Antibody substitutions at the surface of a HIT domain-containing protein

The surface this antibody Fv covers on its target, a HIT domain-containing protein, has two parts. One is a loop displaying isoleucine, tyrosine, proline and alanine in succession; the other is a helix near the N-terminus with the loop that follows it. All the structures and outcomes here come from computation, and none has been measured.

Target sequence: MKTIFSKIINKEIKADIVYEDDDIIAFKDIYPAAPIHILFVPKKEIQNLAYATEDDLILLGKIQLAIAKVARDLGIDKEGYRVVSNIGDFGGQTVQQMHYHLLGGKKLGTKMD

Starting Fv: VH: EVQLVESGGGLVQPGGSLRLSCAASEFNIEDYNMSWVRQAPGKGLEWVSVIARGGTTRYADSVKGRFTISRDSSKNTLYLQMNSLRAEDTAVYYCARLNKDGGFEYWGQGTLVTVSS VL: DIQMTQPPSPLFASVGDRVTITCRASQSVVDFLAWYQQKPGKAPKLLIYKASTLQSGVPSRFSGSGSETEFTLTISSLQPDDFATYYCQQNLQLPVTFGQGTKVEIK

Co-folded model of the target and the binder:
């Protein structure tokens, strides 16, 4: 089934895009959990990290580097930020397509759930 | 049980101001996206404003620049500061808690704001 | 802005009827659609979210279906408590928008 992220990748639904290349798209969350809350989605359709294979090695690295670049562009690189990917129901994944959360712009709590 | 109780409504002249309060119980207001929704007499529902968990605020175009949503975690209370009130702002104002999928899962009973000369 | 359209009110029905209420979005909202029930003088009550997920405590005679631009709320066997106004709502994009409501009245 097509997800909201697939539709954003295909430009069928508007999003507030902050970064895009051939492999990755990043956009703002509509209900941010922090002053900066950006979702990074690989354009290759992978359900989550548990479904990644060795063929995805470079893509996974590119996602991390894209996150670091956007964090730097937004000016949160020196103060710090959090990167989260939720896997499965117990991990809190609500959209069944791989994505990473960039959270920042304030001092984040240390609680991990 | 989760409860939301609005207060602060009343009769006010055009150009006046009111501050609405929404006291929350059985949950911490800062852990949820919170919203104001209004309903003019005999009309449908109209979204007014949201404050996201992260503190970001958003407003309907009809109220932007005049209304300010805020919260006070120590009092577990959501606020709507309404300035430069107009006749079309006359409505029952509800506060609501959003679930993770954006549904308004809990509502207060509403407070009536009447803007009239 | 995404406009949400519901059929004209009122919709007349009798206790025991299967009632369907439709909602159309001006553009795709995927499954970001909720349904609310409202009785006179009362706050709205969430029935369905994510197009088809039943809110806790809502009777199983209520169900939701559809995706993209066309959505349906179904009451499988109308009860006396179900005479009310029903609103659909999209929450894919801000501003959040509601349909104008469909009032279910006794036939």
């Amino acid at each position: 089934m097509k997800t909201i992220f697939s539709k954003i990748i295909n430009k069928e639904i508007k999003a507030d895009i902050v970064y895009e290349d051939d492999d990755i798209i990043a956009f703002k969350d509509i209900y941010p959990a922090a002053p900066i809350h950006i979702l990074f989605v690989p354009k290759k359709e992978i359900q989550n990290l548990a479904y990644a294979t060795e063929d995805d090695l470079i893509l996974l690295g590119k996602i991390q580097l894209a996150i670091a670049k956007v964090a730097r562009d937004l000016g949160i690189d020196k103060e710090g930020y959090r990167v989260v990917s939720n896997i499965g129901d117990f991990g809190g994944q609500t959209v069944q397509q791989m994505h990473y959360h960039l959270l920042g712009g304030k001092k984040l709590g240390t609680k991990m759930d | 049980e989760v409860q939301l109780v609005e207060s602060g409504g009343g009769l006010v002249q055009p150009g006046g101001s009111l501050r609405l309060s929404c006291a929350a119980s059985e949950f911490n207001i800062e852990d949820y996206n919170m919203s104001w929704v209004r309903q003019a007499p005999g009309k449908g529902l109209e979204w007014v404003s949201v404050i996201a968990r992260g503190g970001t605020t958003r407003y309907a175009d009809s109220v932007k620049g005049r209304f300010t949503i805020s919260r006070d975690s120590s009092k577990n209370t959501l606020y709507l500061q309404m300035n430069s009130l107009r006749a079309e702002d006359t409505a029952v104002y509800y506060c609501a808690r959003l679930n993770k999928d954006g549904g308004f899962e809990y509502w207060g009973q509403g407070t009536l704001v009447t803007v009239s000369s | 802005d995404i406009q949400m359209t519901q059929p004209p009110s009122p919709l007349f029905a009798s206790v025991g009827d299967r009632v369907t209420i439709t909602c159309r979005a001006s553009q795709s909202v995927v499954d970001f659609l909720a349904w609310y029930q409202q009785k006179p003088g009362k706050a709205p009550k969430l029935l369905i979210y994510k197009a088809s997920t039943l809110q806790s405590g809502v009777p199983s005679r209520f169900s939701g279906s559809g995706s993209e631009t066309e959505f349906t709320l179904t009451i499988s066997s109308l009860q006396p408590d179900d005479f009310a106004t029903y609103y659909c709502q999209q929450n894919l994009q801000l501003p959040v928008t509601f349909g104008q409501g469909t009032k279910v009245e006794i036939k």

Antibody residues are marked HC (heavy chain) or LC (light chain), and unmarked residues are the target's. Numbering runs sequentially along each chain. At the outset, HC Asn33, Val50, Ala52 and Leu98 surround Tyr31, while CDR-H2 lies along Pro32 and Ala33. LC Leu94 touches Ile30 and Tyr31, LC Phe32 and Leu92 cover Ile4, and LC Val30 and Glu68 meet Lys7. Each mutant is made from, and compared with, the best design so far, called the template.

1. With HC A52S, predicted binding is stronger. Serine keeps alanine's packing against Tyr31 and Pro32 and adds a hydrogen bond to the Pro32 backbone. The gain probably comes from supplying a hydroxyl with very little extra bulk. This mutant becomes the template.

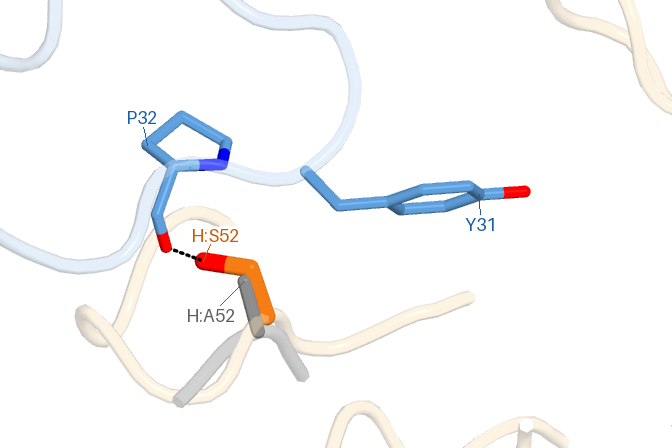
HC A52S beside Tyr31 and Pro32, with the old side chain gray, the new one orange and target residues blue. These views use one predicted model apiece and draw its polar contacts as dashes; the text follows the consensus of the predictions, so the two can differ.

2. HC N33D/G54R with LC F32N is computed to be highly unfavorable. No reliable binding mode emerges, so the new contacts cannot be read. In the template, HC Asn33 touches Tyr31, HC Gly54 shares a backbone hydrogen bond with Pro32, and LC Phe32 covers Ile4. Added charge, added bulk or lost hydrophobic surface could each be responsible.

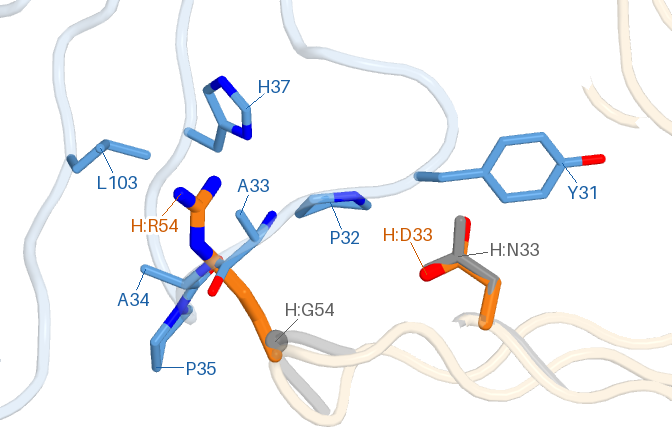
HC N33D/G54R, overlaid on the template's pose, near Tyr31, Pro32, Ala33, Ala34 and Pro35.

3. HC E30D leaves predicted binding essentially unchanged. Neither acid makes a persistent contact with the target, so shortening this CDR-H1 side chain has little to affect. The template stays.

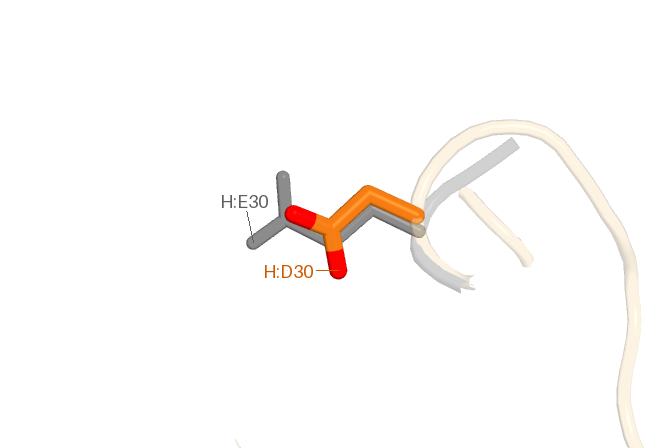
HC E30D, with no target residue near enough to draw.

4. HC G54Y with LC V30F/L94F destabilizes the predicted complex severely. The Fv has no dependable placement. Aromatic rings replace smaller residues that faced Pro32 (HC Gly54), Lys7 (LC Val30), and Ile30 and Tyr31 (LC Leu94). Crowding is plausible at any of these sites, though HC Gly54 is the position shared with mutant 2.

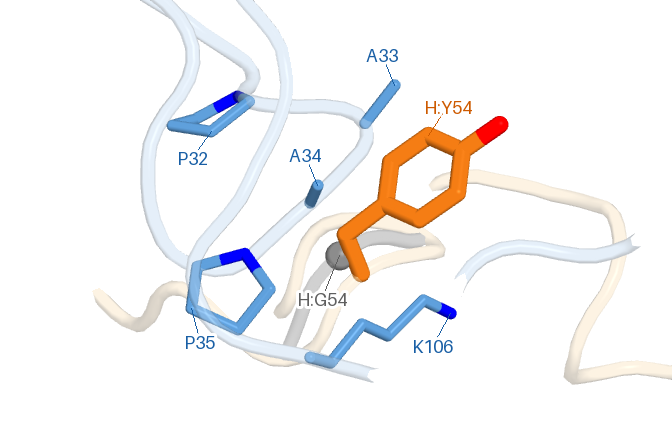
HC G54Y, overlaid on the template's pose, near Pro32, Ala33, Ala34, Pro35 and Lys106.

5. HC R53Y underperforms in silico by a wide margin. Tyrosine rests against Ala33 just as arginine does, so the contacts do not explain the loss. Arginine's flexibility or charge may matter here, and it is retained.

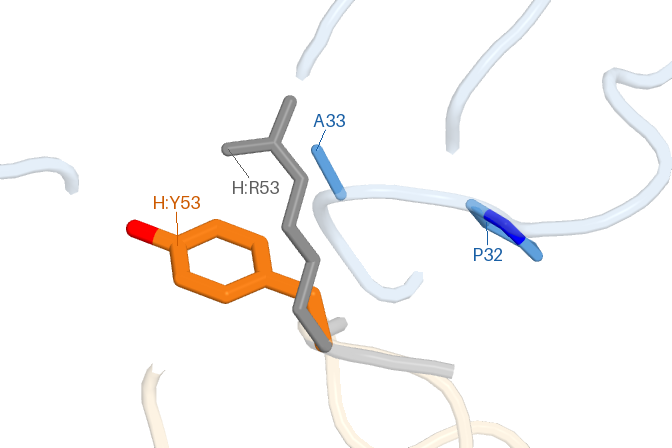
HC R53Y next to Pro32 and Ala33.

6. On combining HC G102R with LC F32Y, the modelled interface improves. LC Tyr32 preserves the aromatic contact with Ile4, and HC Arg102, like the glycine before it, has no lasting target contact. The new interactions lie elsewhere: HC Lys100 forms a salt bridge with Asp29 and leans on Tyr31, and LC Asn91 hydrogen-bonds to Tyr31. This suggests that the CDR3 loops settle differently, though neither substitution can be credited alone. Both enter the template.

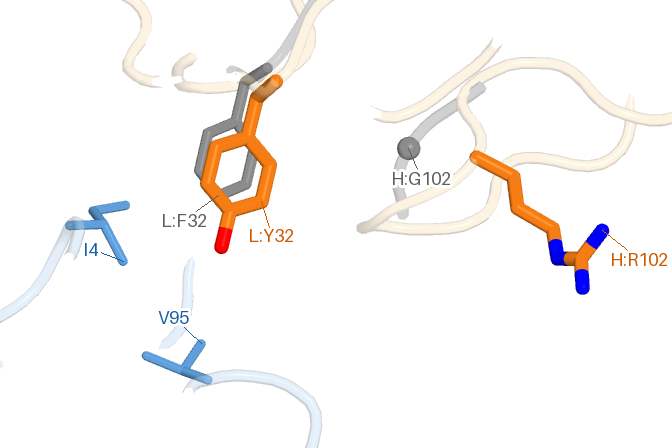
LC F32Y and HC G102R, shown with Ile4 and Val95.

7. Predicted binding is much weaker for HC S52L/T56Y. Both larger side chains still touch Pro32, but its backbone loses the hydrogen bonds from HC Ser52 and Gly54, and HC Asn33 and Val50 come away from Tyr31. New contacts, from HC Asp31 to Lys111 and HC Asp101 to Thr94, do not compensate. The extra bulk seems to lever the heavy chain out of position.

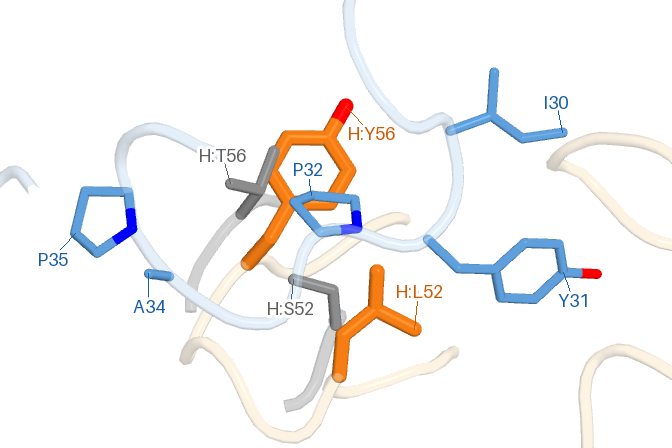
HC S52L/T56Y against Ile30, Tyr31, Pro32, Ala34 and Pro35.

8. HC I29V/K100E is computed to be roughly neutral. HC position 29 has no regular target contact with either side chain. HC Glu100 replaces the salt bridge to Asp29 with a close approach of like charges, yet still lies against Tyr31. Either the charge matters little or the valine offsets it. Neither substitution is kept.

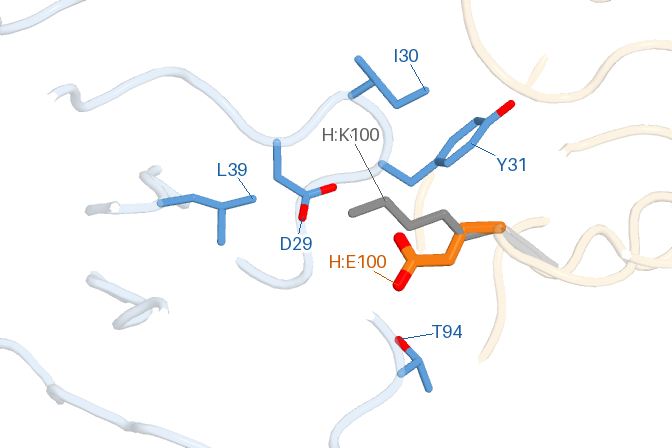
HC K100E amid Asp29, Ile30, Tyr31, Leu39 and Thr94.

9. HC K100E alone also performs about like the template in silico. Again the glutamate sits near Asp29 and keeps the Tyr31 contact, so no rescue by HC Val29 is needed. The salt bridge apparently contributes little, as is common when water can screen the charges. HC Lys100 remains.

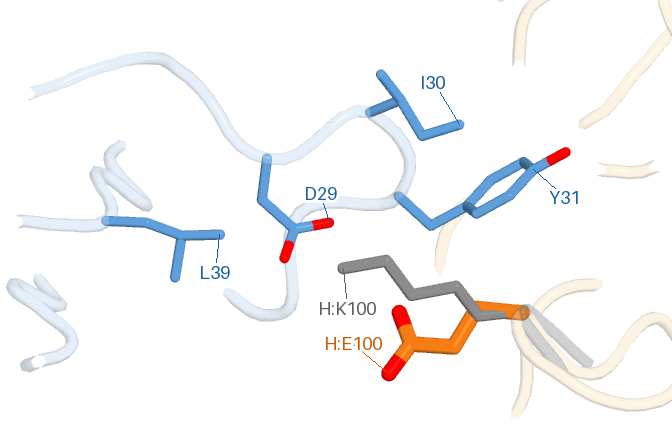
HC K100E with Asp29, Ile30, Tyr31 and Leu39.

10. With HC G54F/T56A, the modelled interface deteriorates sharply. The binding mode becomes uncertain. Both original residues engage Pro32, HC Gly54 through its backbone and HC Thr56 by packing. Shortening the threonine may cost something, but the resemblance to mutants 2 and 4 points toward the glycine, which allows close approach and backbone angles that other residues disfavor.

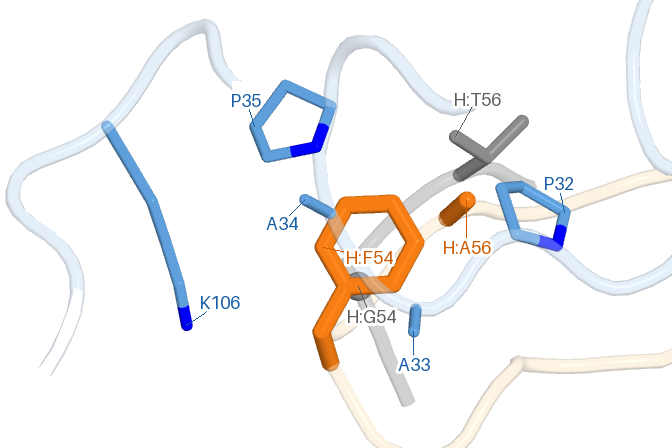
HC G54F/T56A, overlaid on the template's pose, near Pro32, Ala33, Ala34, Pro35 and Lys106.

11. LC V96P makes no appreciable difference to predicted binding. Valine and proline both merely graze Tyr31. CDR-L3 appears to accommodate the more rigid residue, but the template is unchanged.

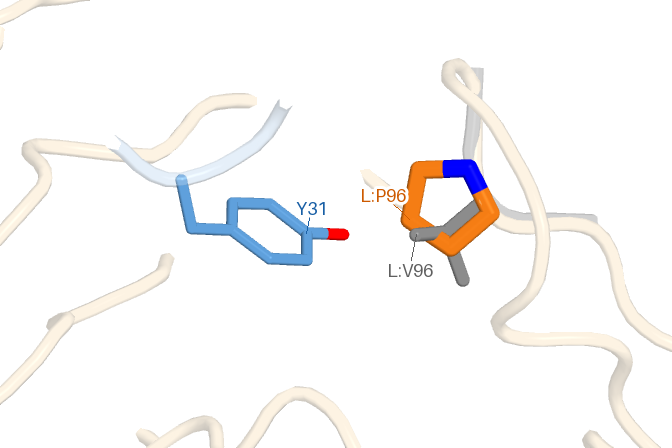
LC V96P near Tyr31.

12. HC R58N with LC L92V/V96P is predicted to stabilize the complex. HC Asn58 brushes Ile30, where arginine had no consistent contact. LC Val92 covers Ile4 and Ile13 as leucine did, LC Pro96 stays at the fringe of Tyr31, and LC Asn91 now also packs against that ring. Since the proline was neutral alone, the gain probably involves one of the other substitutions or the combination. All three are carried forward.

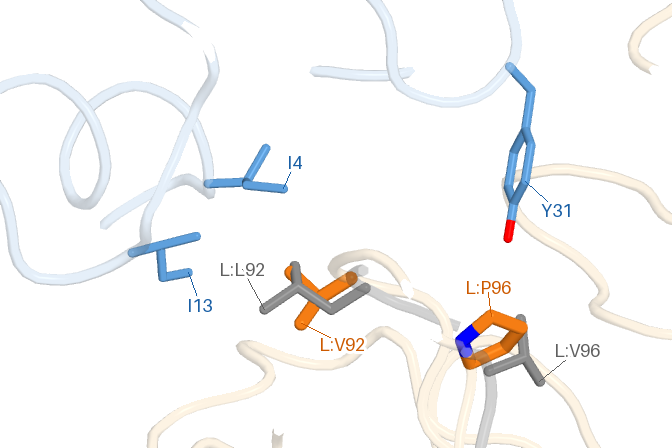
LC L92V/V96P, shown with Ile4, Ile13 and Tyr31.

13. The computed effect of LC Q93M is negligible. Glutamine only skims Ile13, Lys14 and Ile30, whereas methionine settles against Ile13. However, LC Val92 loses its own contact with Ile13, so one hydrophobic contact seems simply to replace another. The glutamine stays.

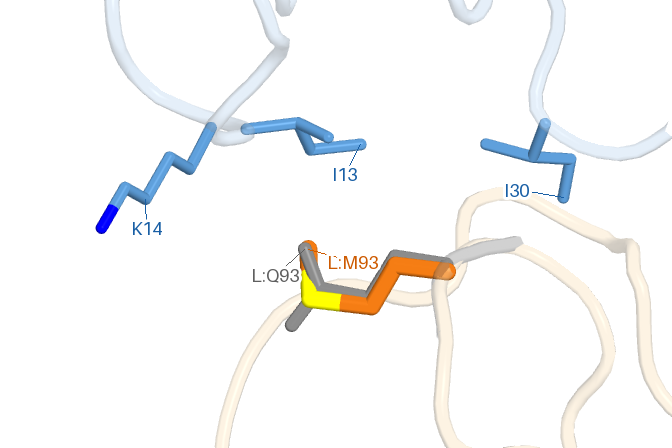
LC Q93M beside Ile13, Lys14 and Ile30.

14. LC N91I is about level with the template in silico. Isoleucine gives up asparagine's hydrogen bond and packing with Tyr31 and only just reaches Ile30. HC Asn33 also leaves Tyr31 and LC Val92 leaves Ile13, while HC Asp101 gains a hydrogen bond to Thr94. The contacts do not readily explain why this costs so little, but the LC Asn91 hydrogen bond looks dispensable. The substitution is not adopted.

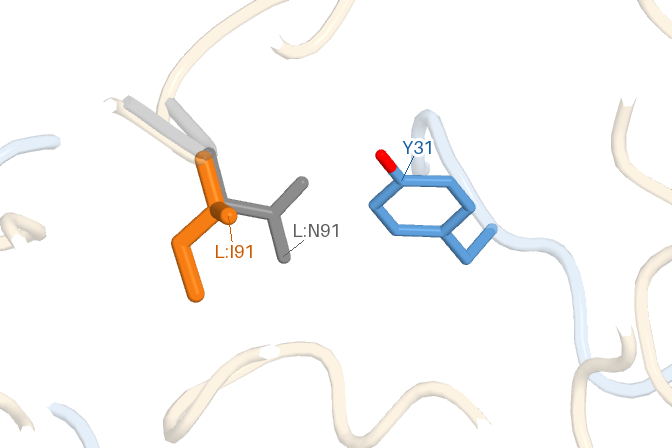
LC N91I next to Tyr31.

15. For HC N33V/V50M with LC V92M, predicted binding is weaker. HC Val33 and Met50 still touch Tyr31, and LC Met92 still covers Ile4 and Ile13. HC Lys100 trades its Asp29 salt bridge for contact with Ile30, but mutant 9 argues against that as the main cause. A poorer fit is possible, although the contacts do not single out a substitution.

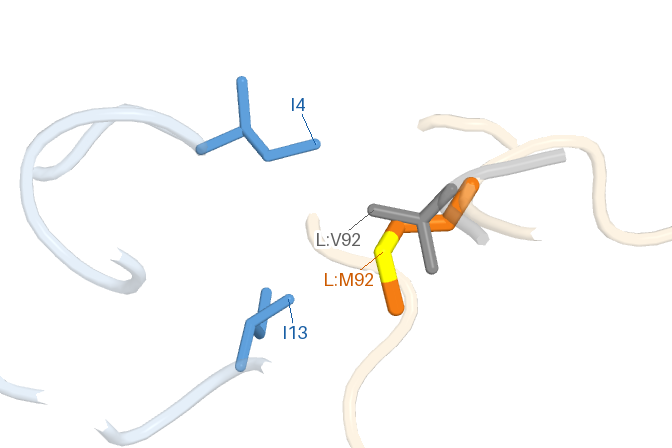
LC V92M against Ile4 and Ile13.

16. HC K100M with LC V30L neither stabilizes nor destabilizes the predicted complex appreciably. HC Met100 gives up the salt bridge and lies against Ile30 and Tyr31. LC Leu30 extends valine's coverage of Ile4 and Lys7 to Lys2, Thr3 and Ile13, and LC Leu94 picks up contact with Ile30. The broader hydrophobic footprint brings no net benefit, so the template stands.

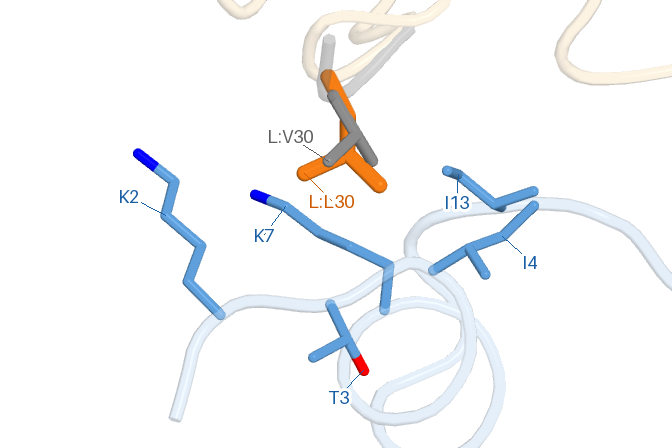
LC V30L among Lys2, Thr3, Ile4, Lys7 and Ile13.

17. LC V92N is computed to be unfavorable. Valine sits firmly on Ile4 and Ile13, while asparagine makes only glancing contact with them and with Ile30. HC Lys100 again shifts from Asp29 to Ile30. The likelier cause is a polar amide facing an aliphatic patch, particularly Ile4, since mutants 13 and 14 lose the LC Val92 contact with Ile13 without penalty.

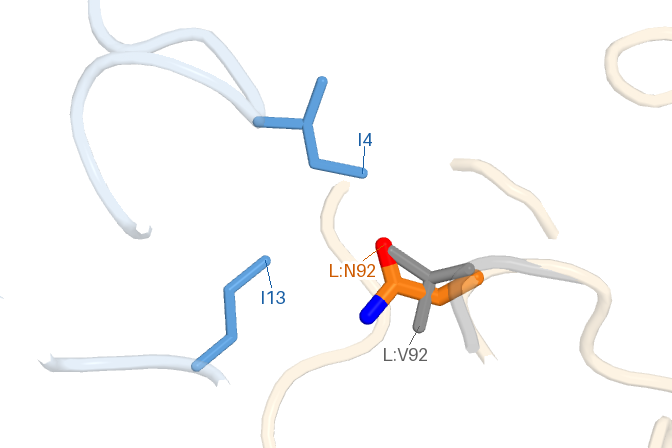
LC V92N facing Ile4 and Ile13.

18. HC G54L with LC Q93G/P96M underperforms drastically in silico. No trustworthy arrangement of the complex is found. In the template, LC Gln93 and Pro96 make only marginal contacts, although replacing them could loosen CDR-L3. HC Gly54 bonds directly to the Pro32 backbone, and its replacement is again the leading suspect.

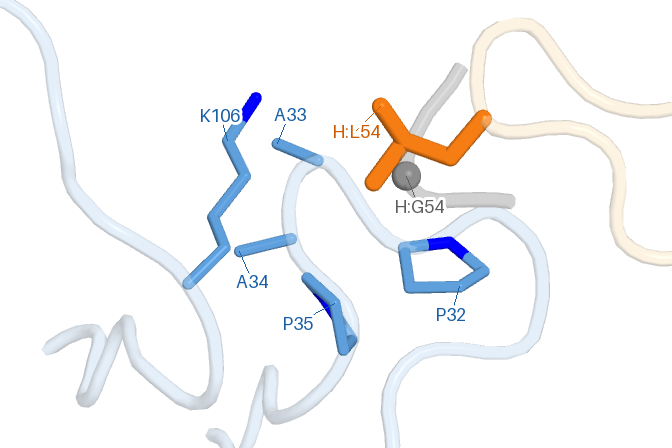
HC G54L, overlaid on the template's pose, near Pro32, Ala33, Ala34, Pro35 and Lys106.

The best design overall is mutant 12, carrying HC A52S/R58N/G102R and LC F32Y/L92V/V96P. Its predicted binding is much stronger than that of the starting Fv, and its interface is modelled with confidence.

Final Fv: VH: EVQLVESGGGLVQPGGSLRLSCAASEFNIEDYNMSWVRQAPGKGLEWVSVISRGGTTNYADSVKGRFTISRDSSKNTLYLQMNSLRAEDTAVYYCARLNKDRGFEYWGQGTLVTVSS VL: DIQMTQPPSPLFASVGDRVTITCRASQSVVDYLAWYQQKPGKAPKLLIYKASTLQSGVPSRFSGSGSETEFTLTISSLQPDDFATYYCQQNVQLPPTFGQGTKVEIK

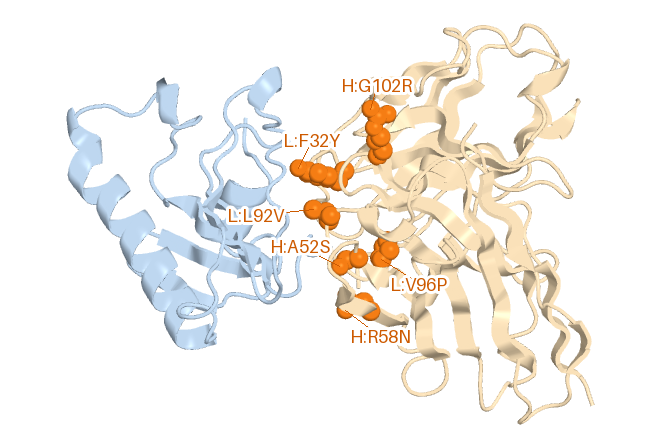
The final complex, with the target pale blue, the Fv pale orange and side chains that differ from the start as orange spheres.

The predictions favor a close fit around Tyr31 and Pro32. HC Asn33, Val50, Leu98 and Lys100, with LC Asn91 and Leu94, enclose the tyrosine. Along Pro32 and Ala33, the preferred arrangement is a small hydrogen-bonding serine at HC 52, arginine at HC 53, glycine at HC 54 and threonine at HC 56. On the helical side, the favored designs cover Ile4 with an aromatic ring at LC 32 and an aliphatic side chain at LC 92, and pair Lys7 with LC Glu68. HC Arg102 and Asn58 belong to favorable combinations, but their individual roles are unresolved.

Predicted binding is fairly indifferent to the charge facing Asp29 and to extra hydrophobic contact at the rim. The predictions argue against asparagine at LC 92 and, above all, against bulky replacements in CDR-H2. Every mutant lacking HC Gly54 loses a well-defined binding mode, although that substitution is never tested alone.